Tuning a minibinder against a bacterial DUF1264 domain-containing protein

The target, a bacterial DUF1264 domain-containing protein: MAFRYPSFNRRGFVGLAGSAAAFLSCACGRAHAQQPEKGGAIPGGEKSAKSTMLGAGADLLQSRGPVSAINMYLNGFHFYADDMGRQIEAHHYCSHVTEEFYQCVIYDGNEPHSRLIGIEYIVSERIFKTLPEEEKALWHSHRHEALAGELLMPGIPATVQHIAMATLVSTYGKTWHTWQVDKDSALPTGIPQLMMGFTADGQLKPEMIKSRDKELGTYTSQAKKSREDLASSAPQPDAAADAWKSGTTPQLVLTKTPIINKR

The starting binder, 80 residues long: MRLKNPTFKEFVKGLLYVLDNDEVLIVKFPDGEIYEIVVERKSKNSALLSLYKEKDGKRISGPLLSIYLNIEKLKRIAAQ

Co-folded model of the target and the binder:
Amino acid sequence: MAFRYPSFNRRGFVGLAGSAAAFLSCACGRAHAQQPEKGGAIPGGEKSAKSTMLGAGADLLQSRGPVSAINMYLNGFHFYADDMGRQIEAHHYCSHVTEEFYQCVIYDGNEPHSRLIGIEYIVSERIFKTLPEEEKALWHSHRHEALAGELLMPGIPATVQHIAMATLVSTYGKTWHTWQVDKDSALPTGIPQLMMGFTADGQLKPEMIKSRDKELGTYTSQAKKSREDLASSAPQPDAAADAWKSGTTPQLVLTKTPIINKR
Amino acid sequence: MRLKNPTFKEFVKGLLYVLDNDEVLIVKFPDGEIYEIVVERKSKNSALLSLYKEKDGKRISGPLLSIYLNIEKLKRIAAQ
Repeated sequence: MAFRYPSFNRRGFVGLAGSAAAFLSCACGRAHAQQPEKGGAIPGGEKSAKSTMLGAGADLLQSRGPVSAINMYLNGFHFYADDMGRQIEAHHYCSHVTEEFYQCVIYDGNEPHSRLIGIEYIVSERIFKTLPEEEKALWHSHRHEALAGELLMPGIPATVQHIAMATLVSTYGKTWHTWQVDKDSALPTGIPQLMMGFTADGQLKPEMIKSRDKELGTYTSQAKKSREDLASSAPQPDAAADAWKSGTTPQLVLTKTPIINKR
Repeated sequence: MRLKNPTFKEFVKGLLYVLDNDEVLIVKFPDGEIYEIVVERKSKNSALLSLYKEKDGKRISGPLLSIYLNIEKLKRIAAQ
């Protein structure tokens, strides 16, 4: 079987429930017939049924083990460590690798062609406390974000989400955004930046929550109310985390350095 | 084991029950959907929860979520 890269643009899982109006007005609806791609966003013709089948066949032949292990979607918010006014909604796609360790890729949306904007590692409080002090300054706490409902698992039943939050509330994250999408929406220019999480009410802009909840059908205020029981069993953050609170923070800059071992 | 609209404490007790009895938990949540939850012991104090969607008595999805749980923490929650 000859291979081709599967290439399509579709919104998450909602493609199966496509526009009902389109089906009513056209016997060649999206399920069976070709449909024009969205206005000029991606060059090329609509995929045929045969092309779609060949793309699916290619996917079955390539093992994508690390990507296949990702089965947790965490929605939350980050700010650039040196500028809390620059706030980004972060779509984390994570593997819970061990009880004490998660690894995530971060996108700016939940669509197949959303932009890849960063990574995050999440560790237990126990692991965080073993880190060197200079390393701890790169990490942020999750206590406030979990308790405030800023961290959500869209589409997961509230009770199941709650048990996940009972663990996440005591964890620490280290986050690098590699694409500053708020500065350049077209290309991933610039250098990686350290990102932090919020630690108190009033820091995250209310319009960020409103926009997220509208887009995802989520209810931050309900999550916050339901998570009040987690506060008494979640320790206050370690003072070494959230280093920006002291008034200064680590942040990457470029510097030129001599090449060693150049041939 | 089957639960309908459990409280958080009832849910945690259900997780511990199916873990101890090598069973599967079937839960209907207030959203009206039915889920299958598999809990597999991974170590003395660690278990893996996997969440699946169910329809007409059949699992209809791959895992929607897989997370590690601390068993002693679950016991403390159940005892509150």

The site centers on a largely nonpolar target loop and helix bearing Ile156, Pro157, Val160 and Ile163, which the binder covers with aromatic and aliphatic side chains. Alongside, binder strand 5 hydrogen bonds to target Asn71, His96 and Glu99. All structures and binding outcomes here are computed predictions, not measurements. Each variant is made from the running best, initially the starting binder, and compared with it.

Variant 1. Y35E+L51V+K73L changes binder Tyr35, which rests on target Pro157; Leu51, which meets target Ile156 and Val160; and Lys73, which hydrogen bonds to the backbone of target Ala166. Our model suggests that this combination greatly hinders recognition of the target. Glu35 and Val51 only graze the surface, and Leu73 touches Ala166 without the bond. Thinner nonpolar cover and the missing bond may both contribute.

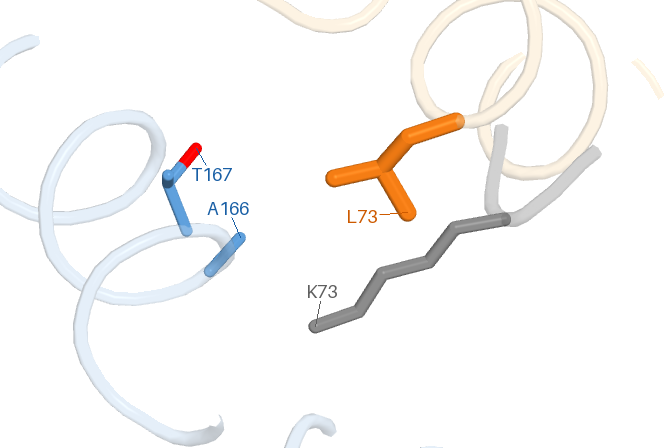
K73L near target Ala166 and Thr167, with the old side chain gray, the new one orange and target residues blue. The close-ups each come from a single predicted structure, whose polar contacts are dashed; the description keeps to bonds found in a majority of the models.

Variant 2. S61T+R76K alters a binder loop and helix 2 at positions with no lasting target contact. With both in place, predicted binding stays about level. Neither new residue engages the target, as seems reasonable for conservative changes outside the interface. The running best is unchanged.

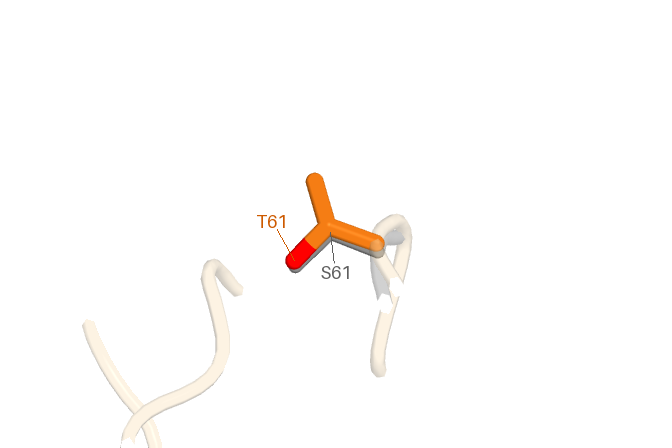
S61T, with no target residue near enough to be drawn.

Variant 3. E36T+I67M replaces binder Glu36, which is off the interface, and Ile67, which lies against target Met72 and Ala164. The model returns essentially unaltered binding, and the pair is not kept. Thr36 stays uninvolved, while Met67 meets target Ile163 and Ala164 in a shifted pose, apparently trading one nonpolar contact for another.

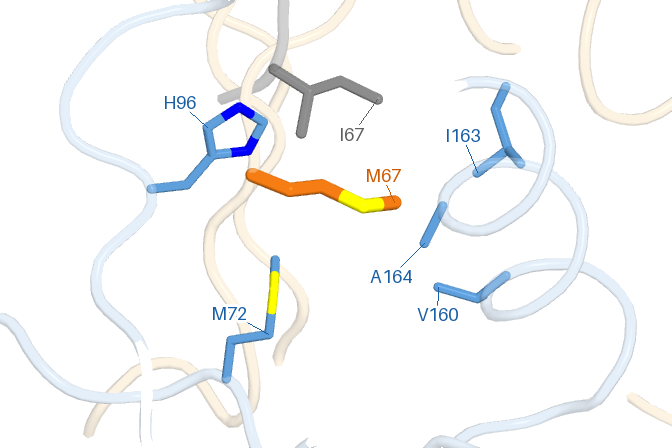
I67M among target Met72, His96, Val160, Ile163 and Ala164.

Variant 4. F8Q+F29K+K73R changes binder Phe8, which contacts target His162 and Ile163; Phe29, which covers target Pro157, Thr159 and Val160; and Lys73, bonded to target Ala166. Our model suggests that the set hinders recognition. Gln8 bonds to the backbone of Thr159 but leaves Ile163, Lys29 keeps only Pro157, and Arg73 loses the Ala166 bond. The new polar link probably cannot repay these losses on so greasy a surface.

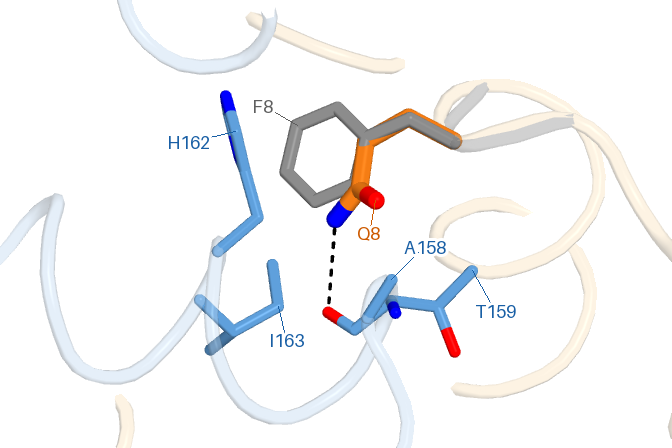
F8Q near target Thr159, His162 and Ile163, with the old binder laid onto the new pose.

Variant 5. S61T+I67M+K73Q revisits binder Ser61, off the interface; Ile67, on target Met72 and Ala164; and Lys73, at target Ala166. With these in place, predicted binding rises, and all three enter the running best. Thr61 remains uninvolved, Met67 sits on Ala164, and Gln73 keeps the backbone bond with less packing. A neutral amide may serve that bond at a lower desolvation cost than lysine. The other two substitutions appeared in level variants, which points toward Gln73, but it is never tested alone.

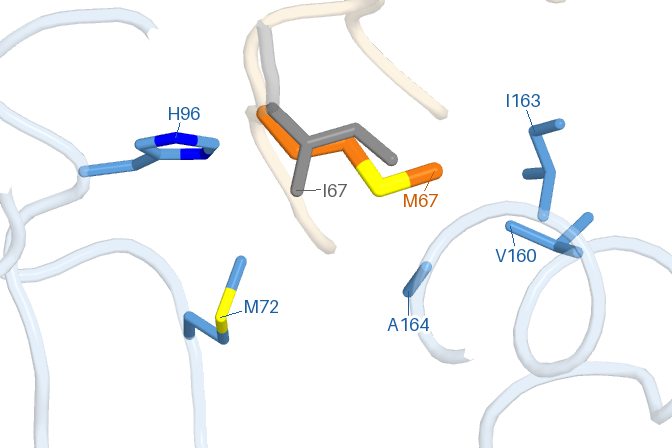
I67M beside target Met72, His96, Val160, Ile163 and Ala164.

Variant 6. S66D+L74F changes binder Ser66, which pairs backbone to backbone with target Asn71, and binder Leu74, which touches target Ile163. Modelled binding comes out about the same, so neither is kept. Asp66 hydrogen bonds to Asn71, and Phe74 stays on Ile163, joined by binder Phe11, Leu15 and Met67. Binder Leu51 leaves target Ile156, so gains and losses may cancel.

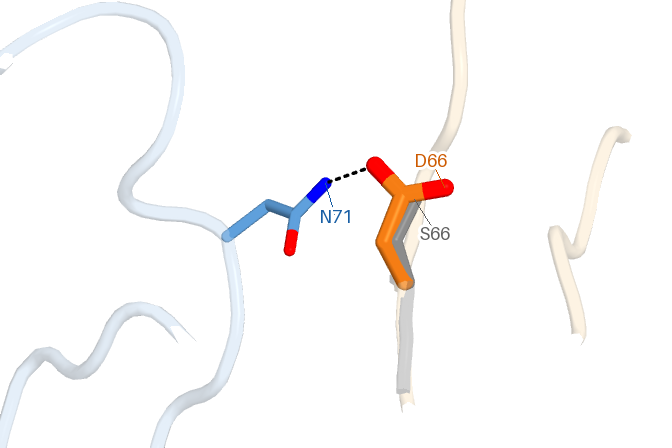
S66D beside target Asn71, with the old binder laid onto the new pose.

Variant 7. F8I+N45H+L64W replaces binder Phe8, on target His162 and Ile163; Asn45, which brushes target Glu99; and Leu64, which brushes target Asn71 and Ile156. Our model suggests that these changes severely hinder recognition. Ile8 meets target Thr159 and His162, His45 has no stable contact, and Trp64 only grazes Asn71. The pose shifts and binder Leu51 loses its packing, suggesting that the new shapes fit poorly even though position 8 stays hydrophobic.

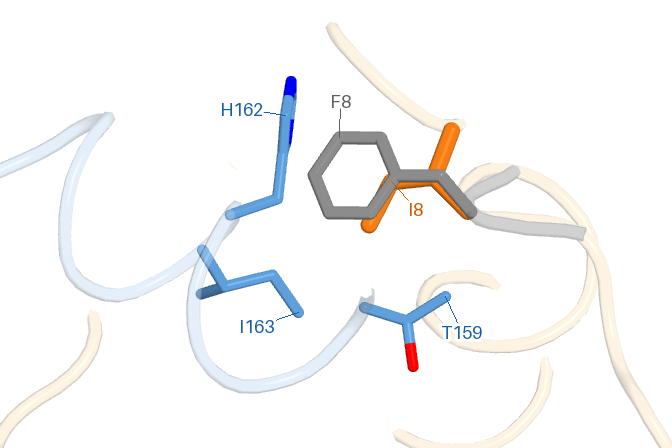
F8I near target Thr159, His162 and Ile163, with the old binder laid onto the new pose.

Variant 8. L51K+L65R+Y68E puts charges at binder Leu51, on target Ile156 and Val160; Leu65, on target Met72, Met153 and Ile156; and Tyr68, which spans target His96 through Glu99. With these in place, predicted binding falls steeply. The model cannot place the binder reliably, so the new contacts are unknown. The cost of burying charge against nonpolar side chains is a likely cause.

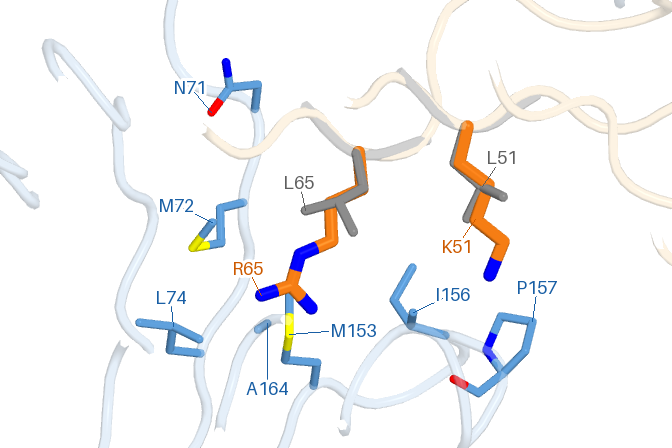
L65R and L51K laid onto the earlier design's pose, near target Met72, Met153, Ile156 and Pro157.

Variant 9. F29S+L51F+I60E changes binder Phe29, on target Pro157, Thr159 and Val160; Leu51, on target Ile156 and Val160; and Ile60, in a loop off the interface. The model reports greatly impaired binding. Phe51 reaches Pro157 and Val160, but neither Ser29 nor Glu60 engages the target. A ring at 51 apparently cannot stand in for the one removed at 29.

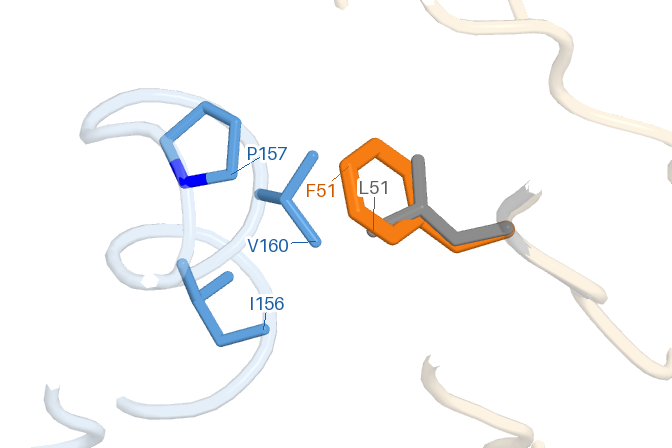
L51F near target Ile156, Pro157 and Val160, with the old binder laid onto the new pose.

Variant 10. L51I+R59N+Y68S alters binder Leu51, on target Ile156 and Val160; Arg59, which has no regular partner; and Tyr68, along target His96 through Glu99. Our model suggests that the trio strongly hinders recognition. In a shifted pose, Ile51 meets target Pro157 and Val160, and Asn59 stays free. Ser68 touches Glu99, and its backbone bonds to target Tyr102 instead of His96. Losing the broad tyrosine face plausibly does much of the damage.

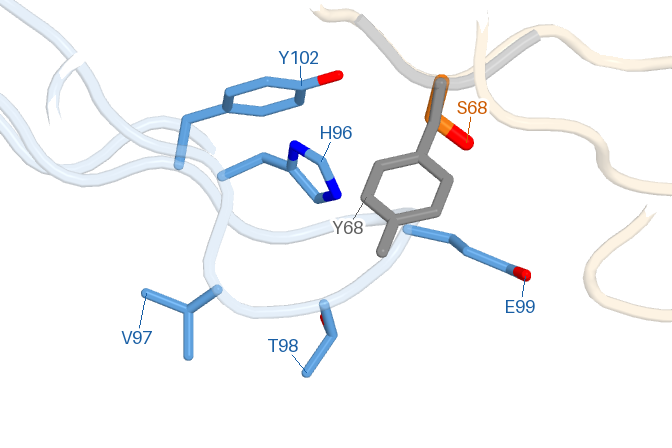
Y68S beside target His96, Val97, Thr98, Glu99 and Tyr102.

Variant 11. T61Y+S66Y enlarges binder Thr61, off the interface, and Ser66, the backbone partner of target Asn71. With both tyrosines in place, predicted binding falls. Tyr61 finds no partner, while Tyr66 still contacts and bonds to Asn71. The pose shifts and binder Leu51 leaves target Ile156, perhaps because the added bulk disturbs the backbone pairing.

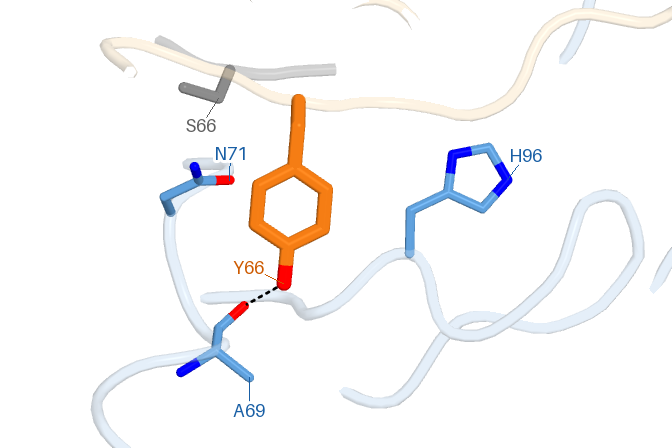
S66Y near target Ala69, Asn71 and His96.

Variant 12. F8R+F11Q+L65S replaces binder Phe8, on target His162 and Ile163; Phe11, on target Thr159 and Val160; and Leu65, on target Met72, Met153 and Ile156. The computed result is severely impaired binding, with no dependable pose. Making all three polar probably removes too much of the interface's hydrophobic core.

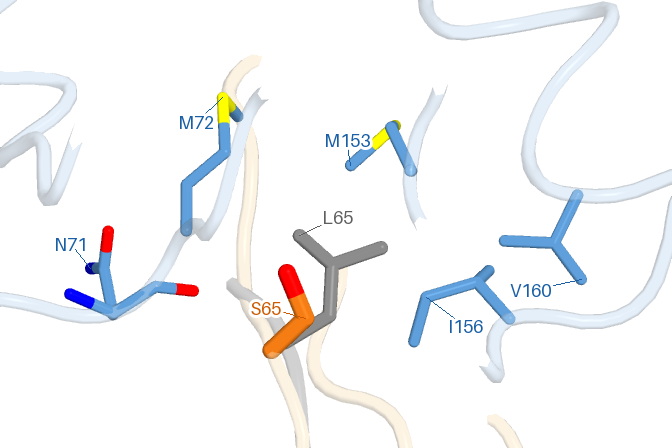
L65S laid onto the earlier design's pose, near target Met72, Met153 and Ile156.

Variant 13. R59P+I77L changes binder Arg59, in a loop without stable target contact, and Ile77, which skims target Ile163. Our model suggests that the pair hinders recognition. Pro59 stays unengaged and Leu77 skims target Ala166, so their own contacts do not explain the result. The effect may be indirect: the pose shifts, binder Leu51 loses its packing, and binder Phe29 leaves target Thr159.

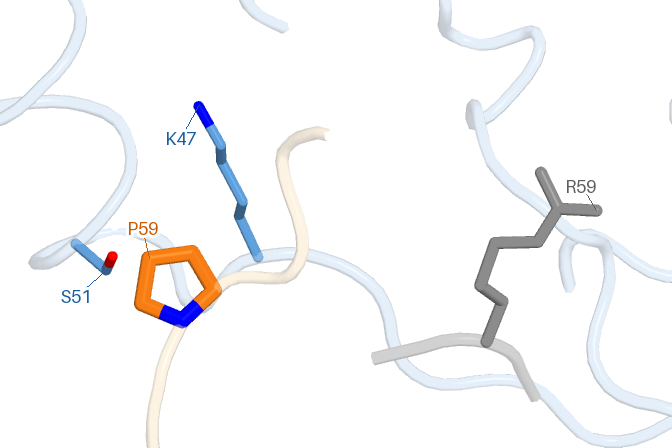
R59P with target Lys47 and Ser51, the old binder laid onto the new pose.

Variant 14. L65R+Q73E+L74D changes binder Leu65, on target Met72, Met153 and Ile156; Gln73, bonded to target Ala166; and Leu74, on target Ile163. With these in place, predicted binding drops sharply, and no trustworthy pose emerges. Two charges would face nonpolar patches, and glutamate cannot donate a hydrogen bond as glutamine can, so all three may contribute.

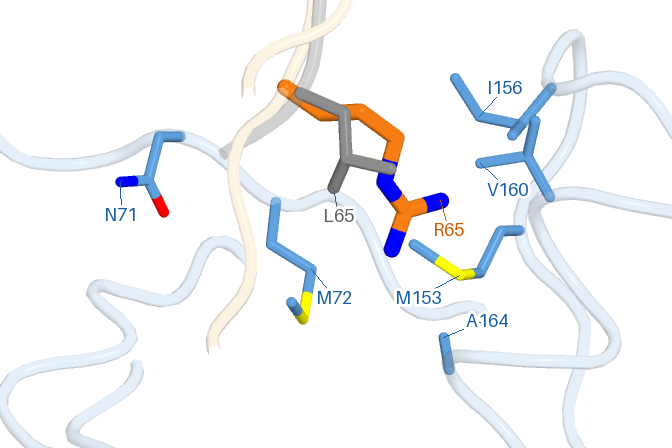
L65R laid onto the earlier design's pose, near target Met72, Met153, Ile156 and Val160.

Variant 15. D31E+P63V alters two binder loop residues, neither in regular contact with the target. The model reports improved binding, and both join the running best. Glu31 lies against target Pro157 and bonds to the backbone of target Ala158, while Val63 grazes target Asn71. As the pose shifts, binder Gln73 adds packing on target Ala166, Ser66 rearranges its bonds to Asn71, and Leu51 loses its packing. Glutamate's extra reach is a plausible reason, though the two substitutions are not tested separately.

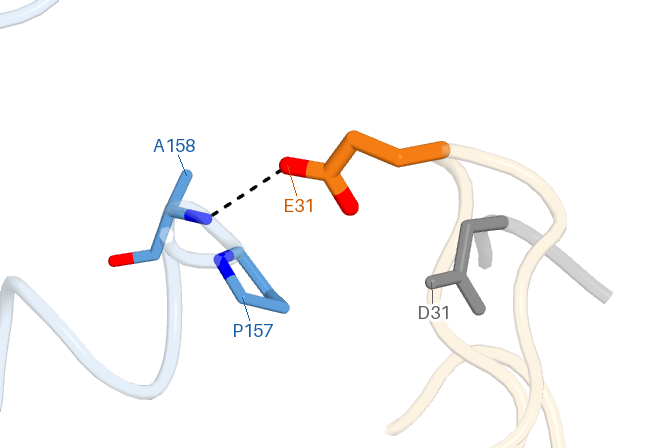
D31E beside target Pro157 and Ala158.

The best design overall is variant 15, which carries D31E+S61T+P63V+I67M+K73Q and is predicted to bind better than the start, with a confidently modelled interface.

Its sequence: MRLKNPTFKEFVKGLLYVLDNDEVLIVKFPEGEIYEIVVERKSKNSALLSLYKEKDGKRITGVLLSMYLNIEQLKRIAAQ

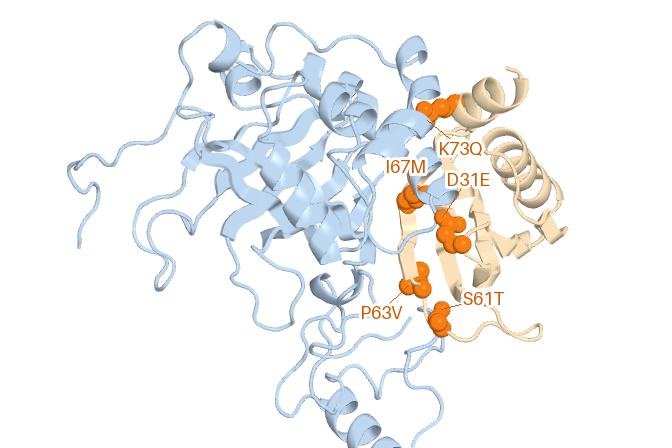
The final complex, with the target pale blue, the binder pale orange and side chains that differ from the start as orange spheres.

The predictions favor a binder that keeps this target's nonpolar surface covered. That means aromatic rings at binder positions 8, 11, 29 and 35, over the target stretch from Pro157 to Ile163, and leucine at 65 against target Met72, Met153 and Ile156. They also favor tyrosine at 68, along target His96 through Glu99. There is some latitude at binder position 67, which takes isoleucine or methionine, and at 74, which takes leucine or phenylalanine.

Around that core, the predictions favor hydrogen bonding groups on the binder: a small one at 66 for target Asn71, asparagine at 70 for target Glu99, glutamine at 73 for the backbone of target Ala166, and glutamate at 31 for that of target Ala158. They disfavor charged or small polar residues in the core, and possibly bulk at 66. Every variant that replaces binder Leu51 fares far worse, yet its packing is absent from the final design, so its role is uncertain. Because the substitutions always come in groups, each preference for a single position remains an inference.